# Editing a minibinder against the archaeal protein UPF0248 CBNPKNJC_00002

Target, UPF0248 protein CBNPKNJC_00002: MKVREILNKVKWDERMDSDQLEVVYLHRGAPDDLKKIYGREIVNIGTSFLSLKAEGAEIPYHRIVKILYEGEVLFERKK

Starting minibinder: QSLAERAARAVAEVDRIIAENPERMSAKLIGRRDRAKERLTGGPPLSDAERQQIVNDLESMIAYVLTQLAQ

Predicted starting complex, target first:
Amino acid sequence: MKVREILNKVKWDERMDSDQLEVVYLHRGAPDDLKKIYGREIVNIGTSFLSLKAEGAEIPYHRIVKILYEGEVLFERKK
Amino acid sequence: QSLAERAARAVAEVDRIIAENPERMSAKLIGRRDRAKERLTGGPPLSDAERQQIVNDLESMIAYVLTQLAQ
């Protein structure tokens, strides 16, 4: 399942809770250059990027390295 | 294309999809479409940011529903 499909499924599926969604992405300057956000921080799921509440940050999907839901890995980018 | 035109397009598209597939739409999704339409037409005046958020949500919803219908 592609990143955008997972994000939209969590947002719109009535049985899913966006507070249980974790997204890990590449972010220069963070510890190990990785940053984690939760589904509640996402304001827009665009065609090729997601937008966050904080400072209007936009994250291209290719920078997303892992997605978890209820602690289970749903997406992990291969090395 | 203006934000108002994008909103009208998104509303028309989601309305069409629901009308063509009523048994495949959850109550949550229909309710969220109804809330978006109410805010766009009958609610208090919207800021540009609020209107943009509604349009983004409708477009995200359309993408989700189209994926579900393709399965």
């Amino acid at each position: 399942m592609k990143v955008r499909e997972i994000l939209n499924k969590v947002k719109w599926d009535e049985r899913m809770d966006s507070d249980q969604l974790e997204v890990v992405y590449l972010h220069r300057g963070a510890p190990d250059d990785l940053k984690k956000i939760y589904g509640r921080e996402i304001v827009n799921i665009g065609t090729s990027f997601l937008s966050l509440k904080a400072e209007g940050a936009e994250i291209p999907y290719h920078r997303i390295v892992k997605i978890l839901y209820e602690g289970e890995v749903l997406f992990e980018r291969k090395k | 294309q203006s934000l108002a035109e994008r909103a009208a397009r998104a509303v028309a598209e989601v309305d069409r999809i629901i009308a063509e597939n009523p048994e495949r739409m959850s109550a949550k999704l229909i309710g969220r479409r109804d809330r978006a339409k109410e805010r766009l037409t009958g609610g208090p005046p919207l800021s540009d940011a609020e209107r943009q958020q509604i349009v983004n949500d409708l477009e995200s919803m359309i993408a989700y529903v189209l994926t579900q219908l393709a399965q």

All structures and binding effects described here are computed, and none has been measured.

## The faces of helices 3 and 2

The first design carries Y64T in the binder's helix 3, and it ranks far lower than the starting sequence. In the parent sequence, the Y64 ring rests against N8, K9 and W12 on a helix of the target. With threonine there, the model finds no reliable way to place the binder. A short, branched side chain probably cannot cover the surface that the ring spans.

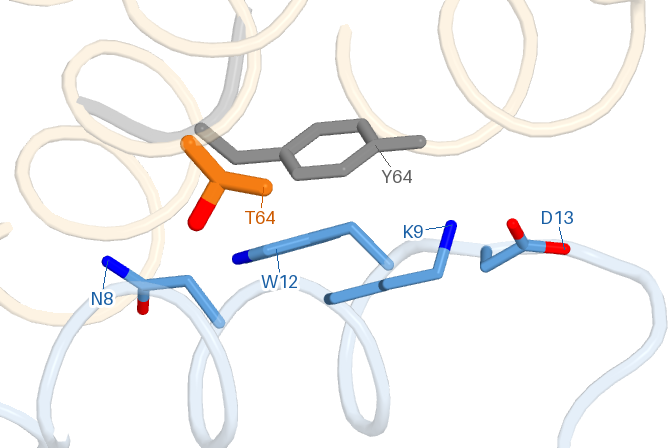
Y64T overlaid on the parent's pose near target N8, K9, W12 and D13, with the old side chain in gray, the new one in orange and target residues in blue. Only one of the repeated predictions is pictured each time, with dashes for its possible hydrogen bonds; the text counts only contacts that most of the models share.

N56L+D57M, also in helix 3, is strongly disfavored by the calculation. Binder N56 lies against target N44 on a strand, while binder D57 forms a salt bridge with target K11 and touches target W12. The edited binder has no dependable pose. Methionine cannot pair with the lysine's charge, and leucine puts a hydrocarbon beside a polar amide. Either could be costly, and this design does not separate them.

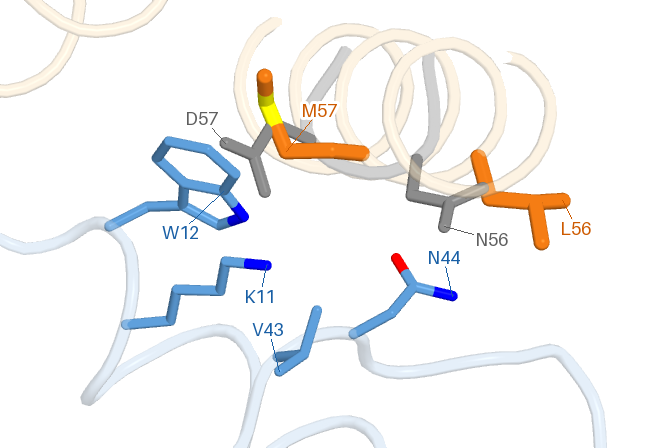
N56L+D57M with target K11, W12, V43 and N44.

In helix 2, R32I is predicted to bind worse than the parent. Binder R32 lies against target W12, where an arginine can offer both a long aliphatic stem and a positive charge to the electron-rich indole. Isoleucine leaves the binding geometry uncertain. Hydrophobicity alone seems insufficient here, perhaps because the side chain also needs length or charge.

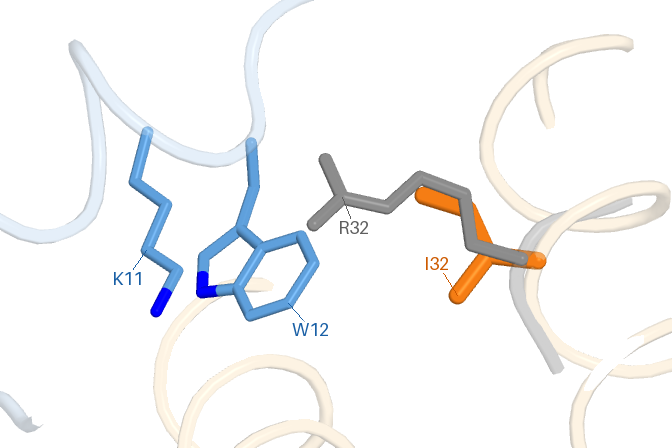
R32I beside target K11 and W12.

The helix 3 edit S60F ranks much lower. Small as it is, binder S60 hydrogen-bonds to target N8 and W12 and sits directly against the tryptophan. Phenylalanine has no hydroxyl to make those bonds and needs far more room, so it plausibly holds the two helices apart. No trustworthy complex emerges.

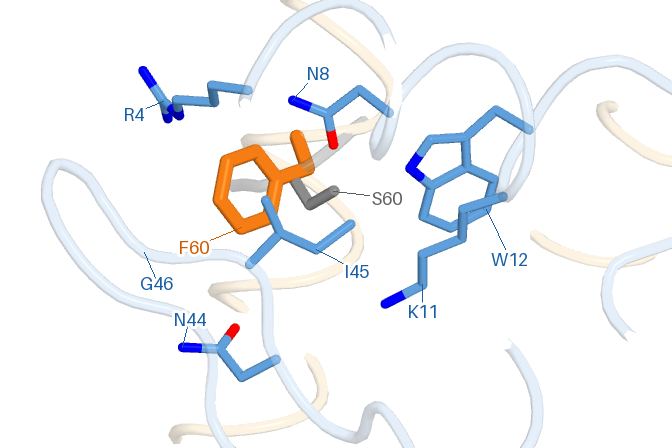
S60F among target residues including N8, K11, W12 and N44.

With K28F in helix 2, the design is much more likely to bind, by the model. Binder K28 touches target E14, in the loop after the target helix, but makes no salt bridge with it. F28 keeps that contact and also reaches target W12, and the neighboring binder residue L29 now meets W12 too. The likely benefit is a fuller nonpolar enclosure of the indole. K28F becomes part of the parent sequence.

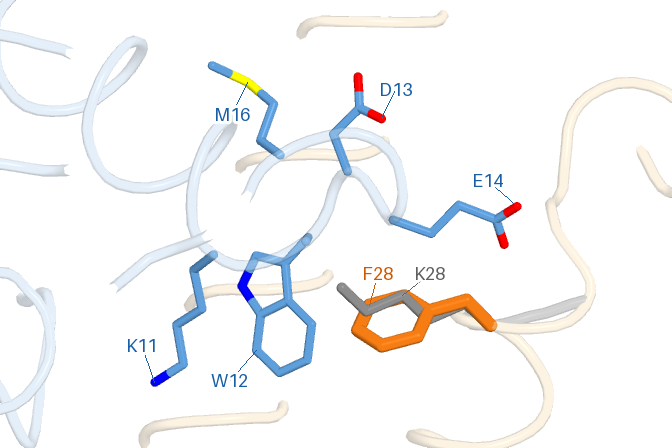
K28F with target K11, W12, D13, E14 and M16.

## Around target N8 and W12

S60P is computed to be highly unfavorable. The serine's hydrogen bonds to target N8 and W12 are unavailable to proline, and the model cannot settle on a placement. Proline also lacks a backbone amide hydrogen and may distort helix 3. It shares the loss of the hydroxyl with the earlier phenylalanine, which suggests that this position needs hydrogen bonding as well as a compact fit.

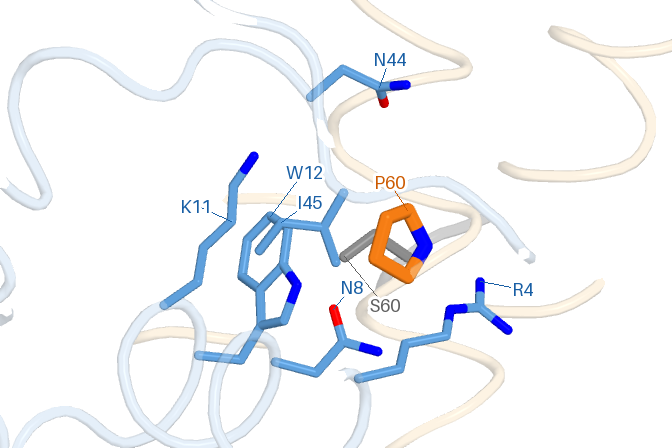
S60P superimposed on the parent's pose, near target N8, K11, W12 and N44.

A63V, about one turn further along helix 3, is predicted to bind far worse. Binder A63 only grazes target R4 and N8, whereas valine makes firmer contact with N8. That added contact does not explain the drop. Valine may crowd a polar spot, or its branching may suit the helix less well than alanine does.

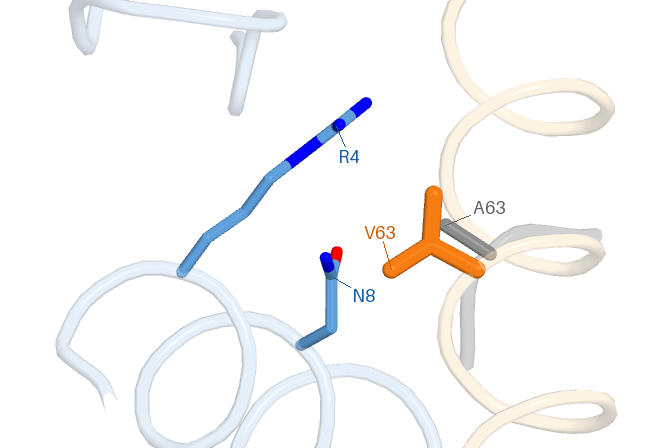
A63V facing target R4 and N8.

The calculation heavily disfavors R32S. Serine is too short to reproduce the way binder R32 extends from helix 2 to target W12, and the resulting complex is poorly defined. A small polar residue and the earlier branched nonpolar one both fall short, consistent with a need for reach, positive charge or both.

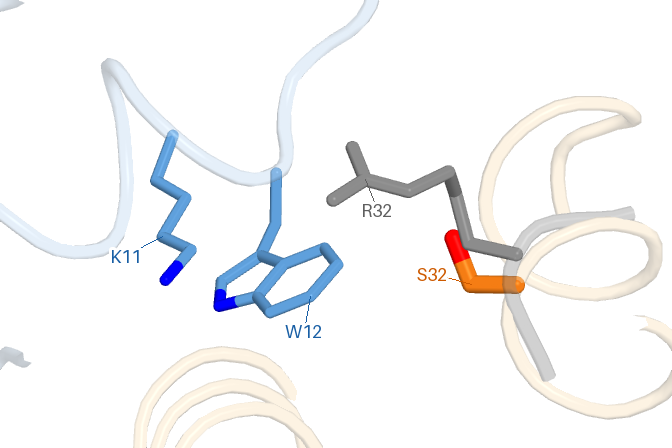
R32S laid onto the parent's pose beside target K11 and W12.

R32D+M61V also ranks far below the parent. Binder R32 in helix 2 and M61 in helix 3 both touch target W12, and after the edits the model has no convincing arrangement for the two proteins. Aspartate shortens one side chain and reverses its charge, while valine replaces a long, adaptable methionine with a stubby branch. Both could uncover the indole, but their separate costs are unknown.

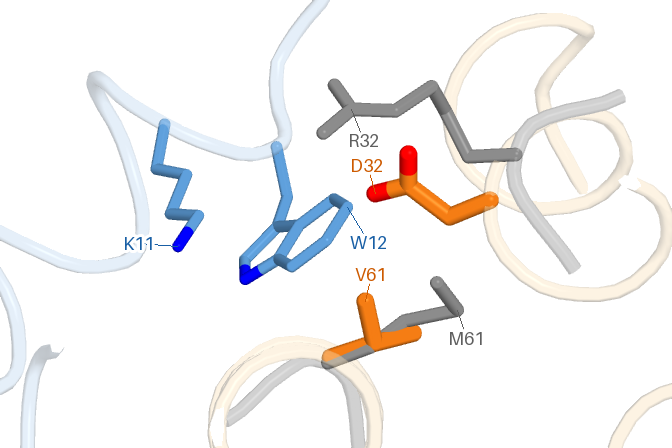
R32D+M61V overlaid on the parent's pose, with target K11 and W12.

A design with Y64V is much less likely to bind, according to the model. In the current parent, binder Y64 stretches across target N8, K9, W12 and D13. Valine, like threonine before it, yields no reliable docking position. The two have similar shapes but different polarity, so the missing ring is the more plausible problem.

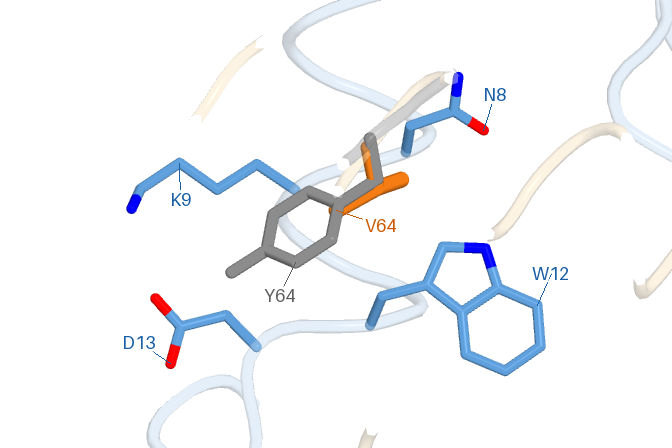
Y64V superimposed on the parent's pose near target N8, K9, W12 and D13.

Y64W is computed to be very unfavorable as well. The tryptophan touches the same target residues as the tyrosine: N8, K9, W12 and D13. Elsewhere, however, binder L29 loses target W12 and binder T67 loses target E5. The larger ring may shift the binder enough to loosen these contacts. Taken with the smaller replacements, this points to a site that fits tyrosine's particular size and shape.

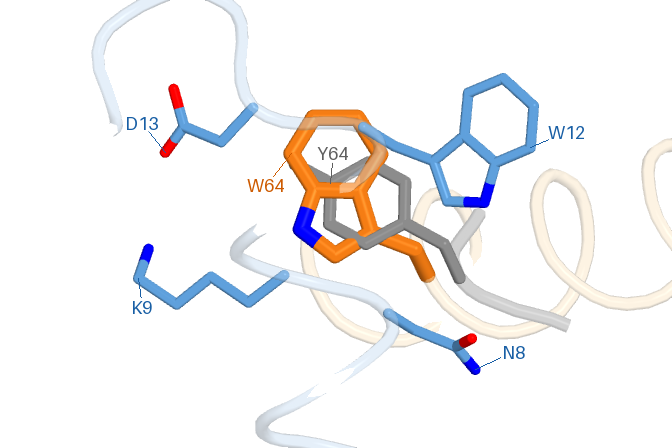
Y64W against target N8, K9, W12 and D13.

In helix 2, L29F ranks far lower than the parent. Binder L29 rests against target W12, and with phenylalanine in its place the model cannot position the binder with any assurance. An aromatic residue is favored next door at position 28, but position 29 may lack the room for a rigid ring.

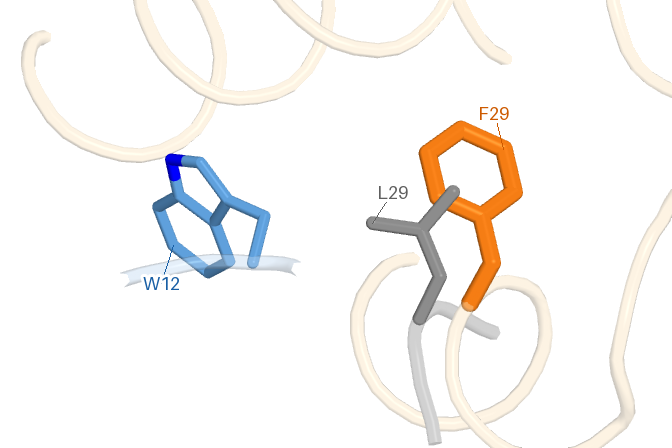
L29F next to target W12.

## The tryptophan pocket and its edges

R32K+Q68E is favored by the calculation. In helix 2, K32 preserves the contact with target W12 and, unlike the other replacements tried there, remains long and positively charged. Near the end of helix 3, binder Q68 has no persistent partner on the target, whereas E68 forms a salt bridge with target K9. The new charge pair is a plausible source of the gain, though neither edit is tested alone. Both are carried into the parent sequence.

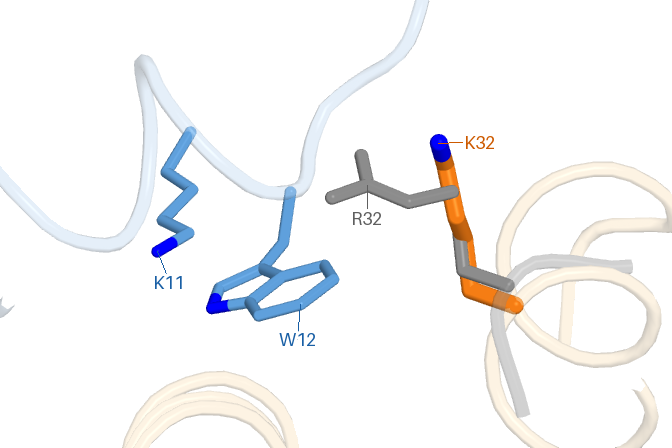
R32K beside target K11 and W12.

Q53K+A63V, both in helix 3, is predicted to bind worse than this new parent. Binder Q53 donates a hydrogen bond to the backbone of target V43. K53 gives that up and brings a positive charge close to target K11, which should repel it. V63 presses against target R4 and N8, which alanine only brushes. Meanwhile binder F28 loses target W12 and E14, and binder L29 loses W12, suggesting that helix 2 moves away. Valine alone was already disfavored in an earlier parent, so the loss cannot be assigned to K53 alone.

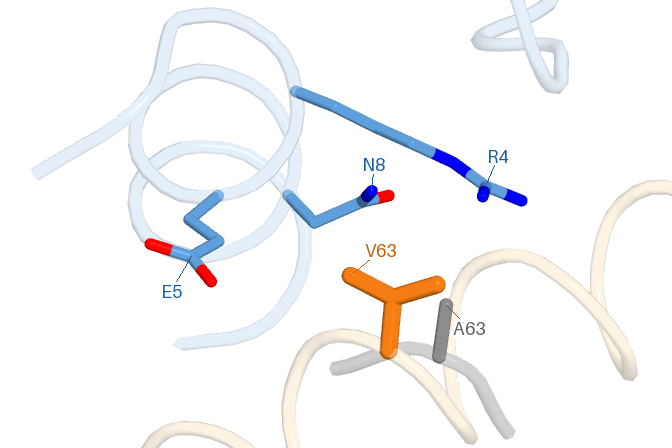
A63V with target R4, E5 and N8.

F28L sends the design much lower in the ranking. Binder F28 in helix 2 touches both target W12 and E14, but leucine retains only E14, just as the original lysine did. Of the three residues tried here, only phenylalanine reaches the indole. That supports the idea that its benefit comes from ring contact with W12, and that being nonpolar is not enough.

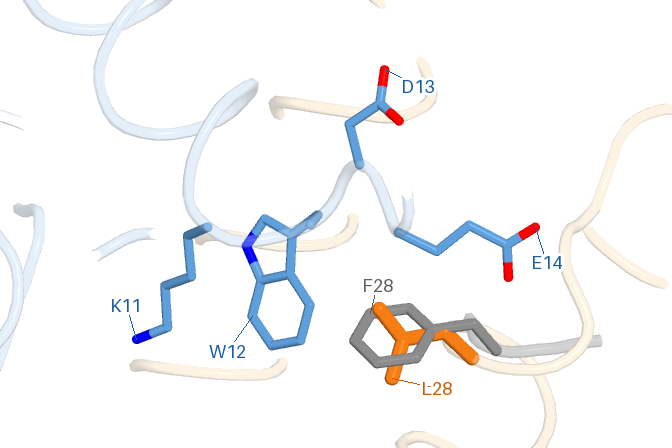
F28L near target K11, W12, D13 and E14.

For L29K+M61W, the computed effect is strongly unfavorable. Lysine at position 29 in helix 2 does not hold the leucine's contact with target W12. W61 in helix 3 still touches W12, as methionine does, but binder F28 no longer reaches it. A charged residue in a nonpolar lining and a bulky ring in a tight space could each disturb the pocket, and the paired edits leave their shares unresolved.

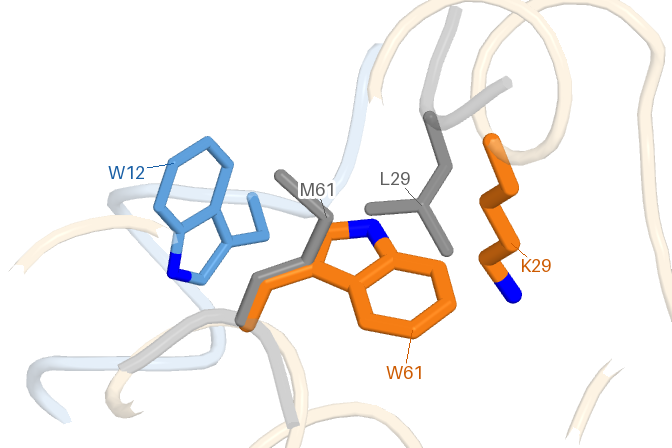
L29K+M61W around target W12.

T67V, toward the end of helix 3, ranks higher than the parent. Binder T67 lies against target E5, and V67 does the same, so the contacts alone do not account for the gain. Valine has nearly the shape of threonine, with a methyl in place of the hydroxyl. It may sit more comfortably along the aliphatic part of the glutamate, with no polar group to desolvate. This edit is kept.

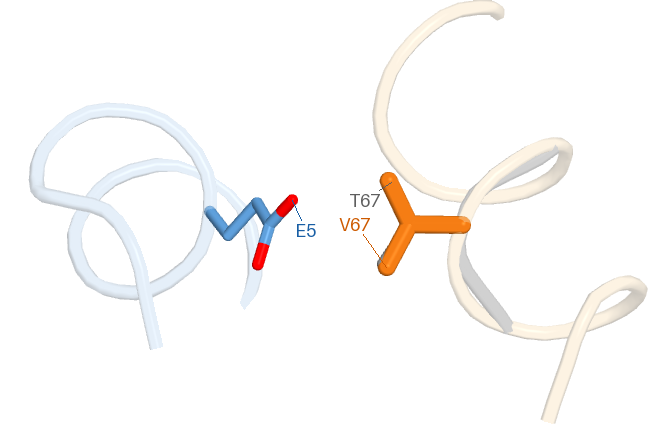
T67V against target E5.

## The whole interface

The best design overall carries K28F+R32K+T67V+Q68E. It ranks far higher than the starting sequence, and its modelled interface is well defined.

Its sequence: QSLAERAARAVAEVDRIIAENPERMSAFLIGKRDRAKERLTGGPPLSDAERQQIVNDLESMIAYVLVELAQ

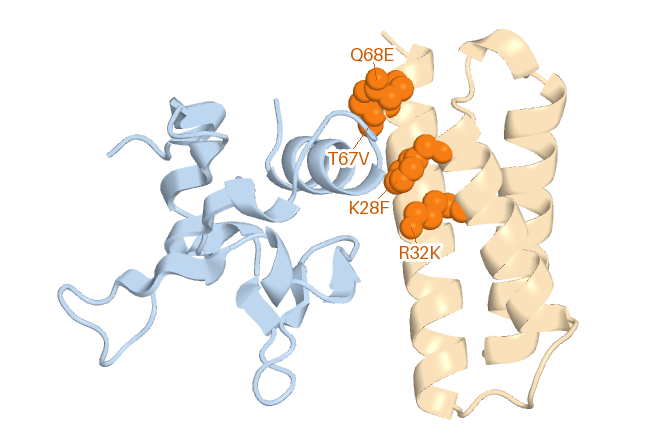
The final complex, with the target in pale blue, the binder in pale orange and the side chains that differ from the start as orange spheres.

The predictions favor a binder that closely surrounds target W12 from both helices. From helix 2, they prefer phenylalanine at binder position 28 and a long, positive lysine or arginine at 32. Leucine remains the preferred choice at 29, although its contact with W12 is not evident in the final model. From helix 3, they favor serine at 60, hydrogen-bonding to target N8 and W12, and tyrosine at 64, covering target N8, K9 and W12. Binder M61 completes the enclosure, though it is only ever changed alongside another edit.

Around this core, the favored design matches the target's lysines with acids: binder D57 pairs with K11 and binder E68 with K9. Binder Q53 and N56 meet the target strand at the V43 backbone and N44. The evidence for these four positions comes from paired edits and is therefore less direct. A compact nonpolar valine is favored at binder position 67, against target E5, and alanine is preferred to valine at 63.

The calculations argue against shortening the side chains that reach target W12, adding bulk at binder positions 29, 60, 63 or 64, and placing proline at 60. More tentatively, they disfavor a positive charge near target K11. On this target, the predicted preference is for an exact fit around the tryptophan with complementary charges at its edge.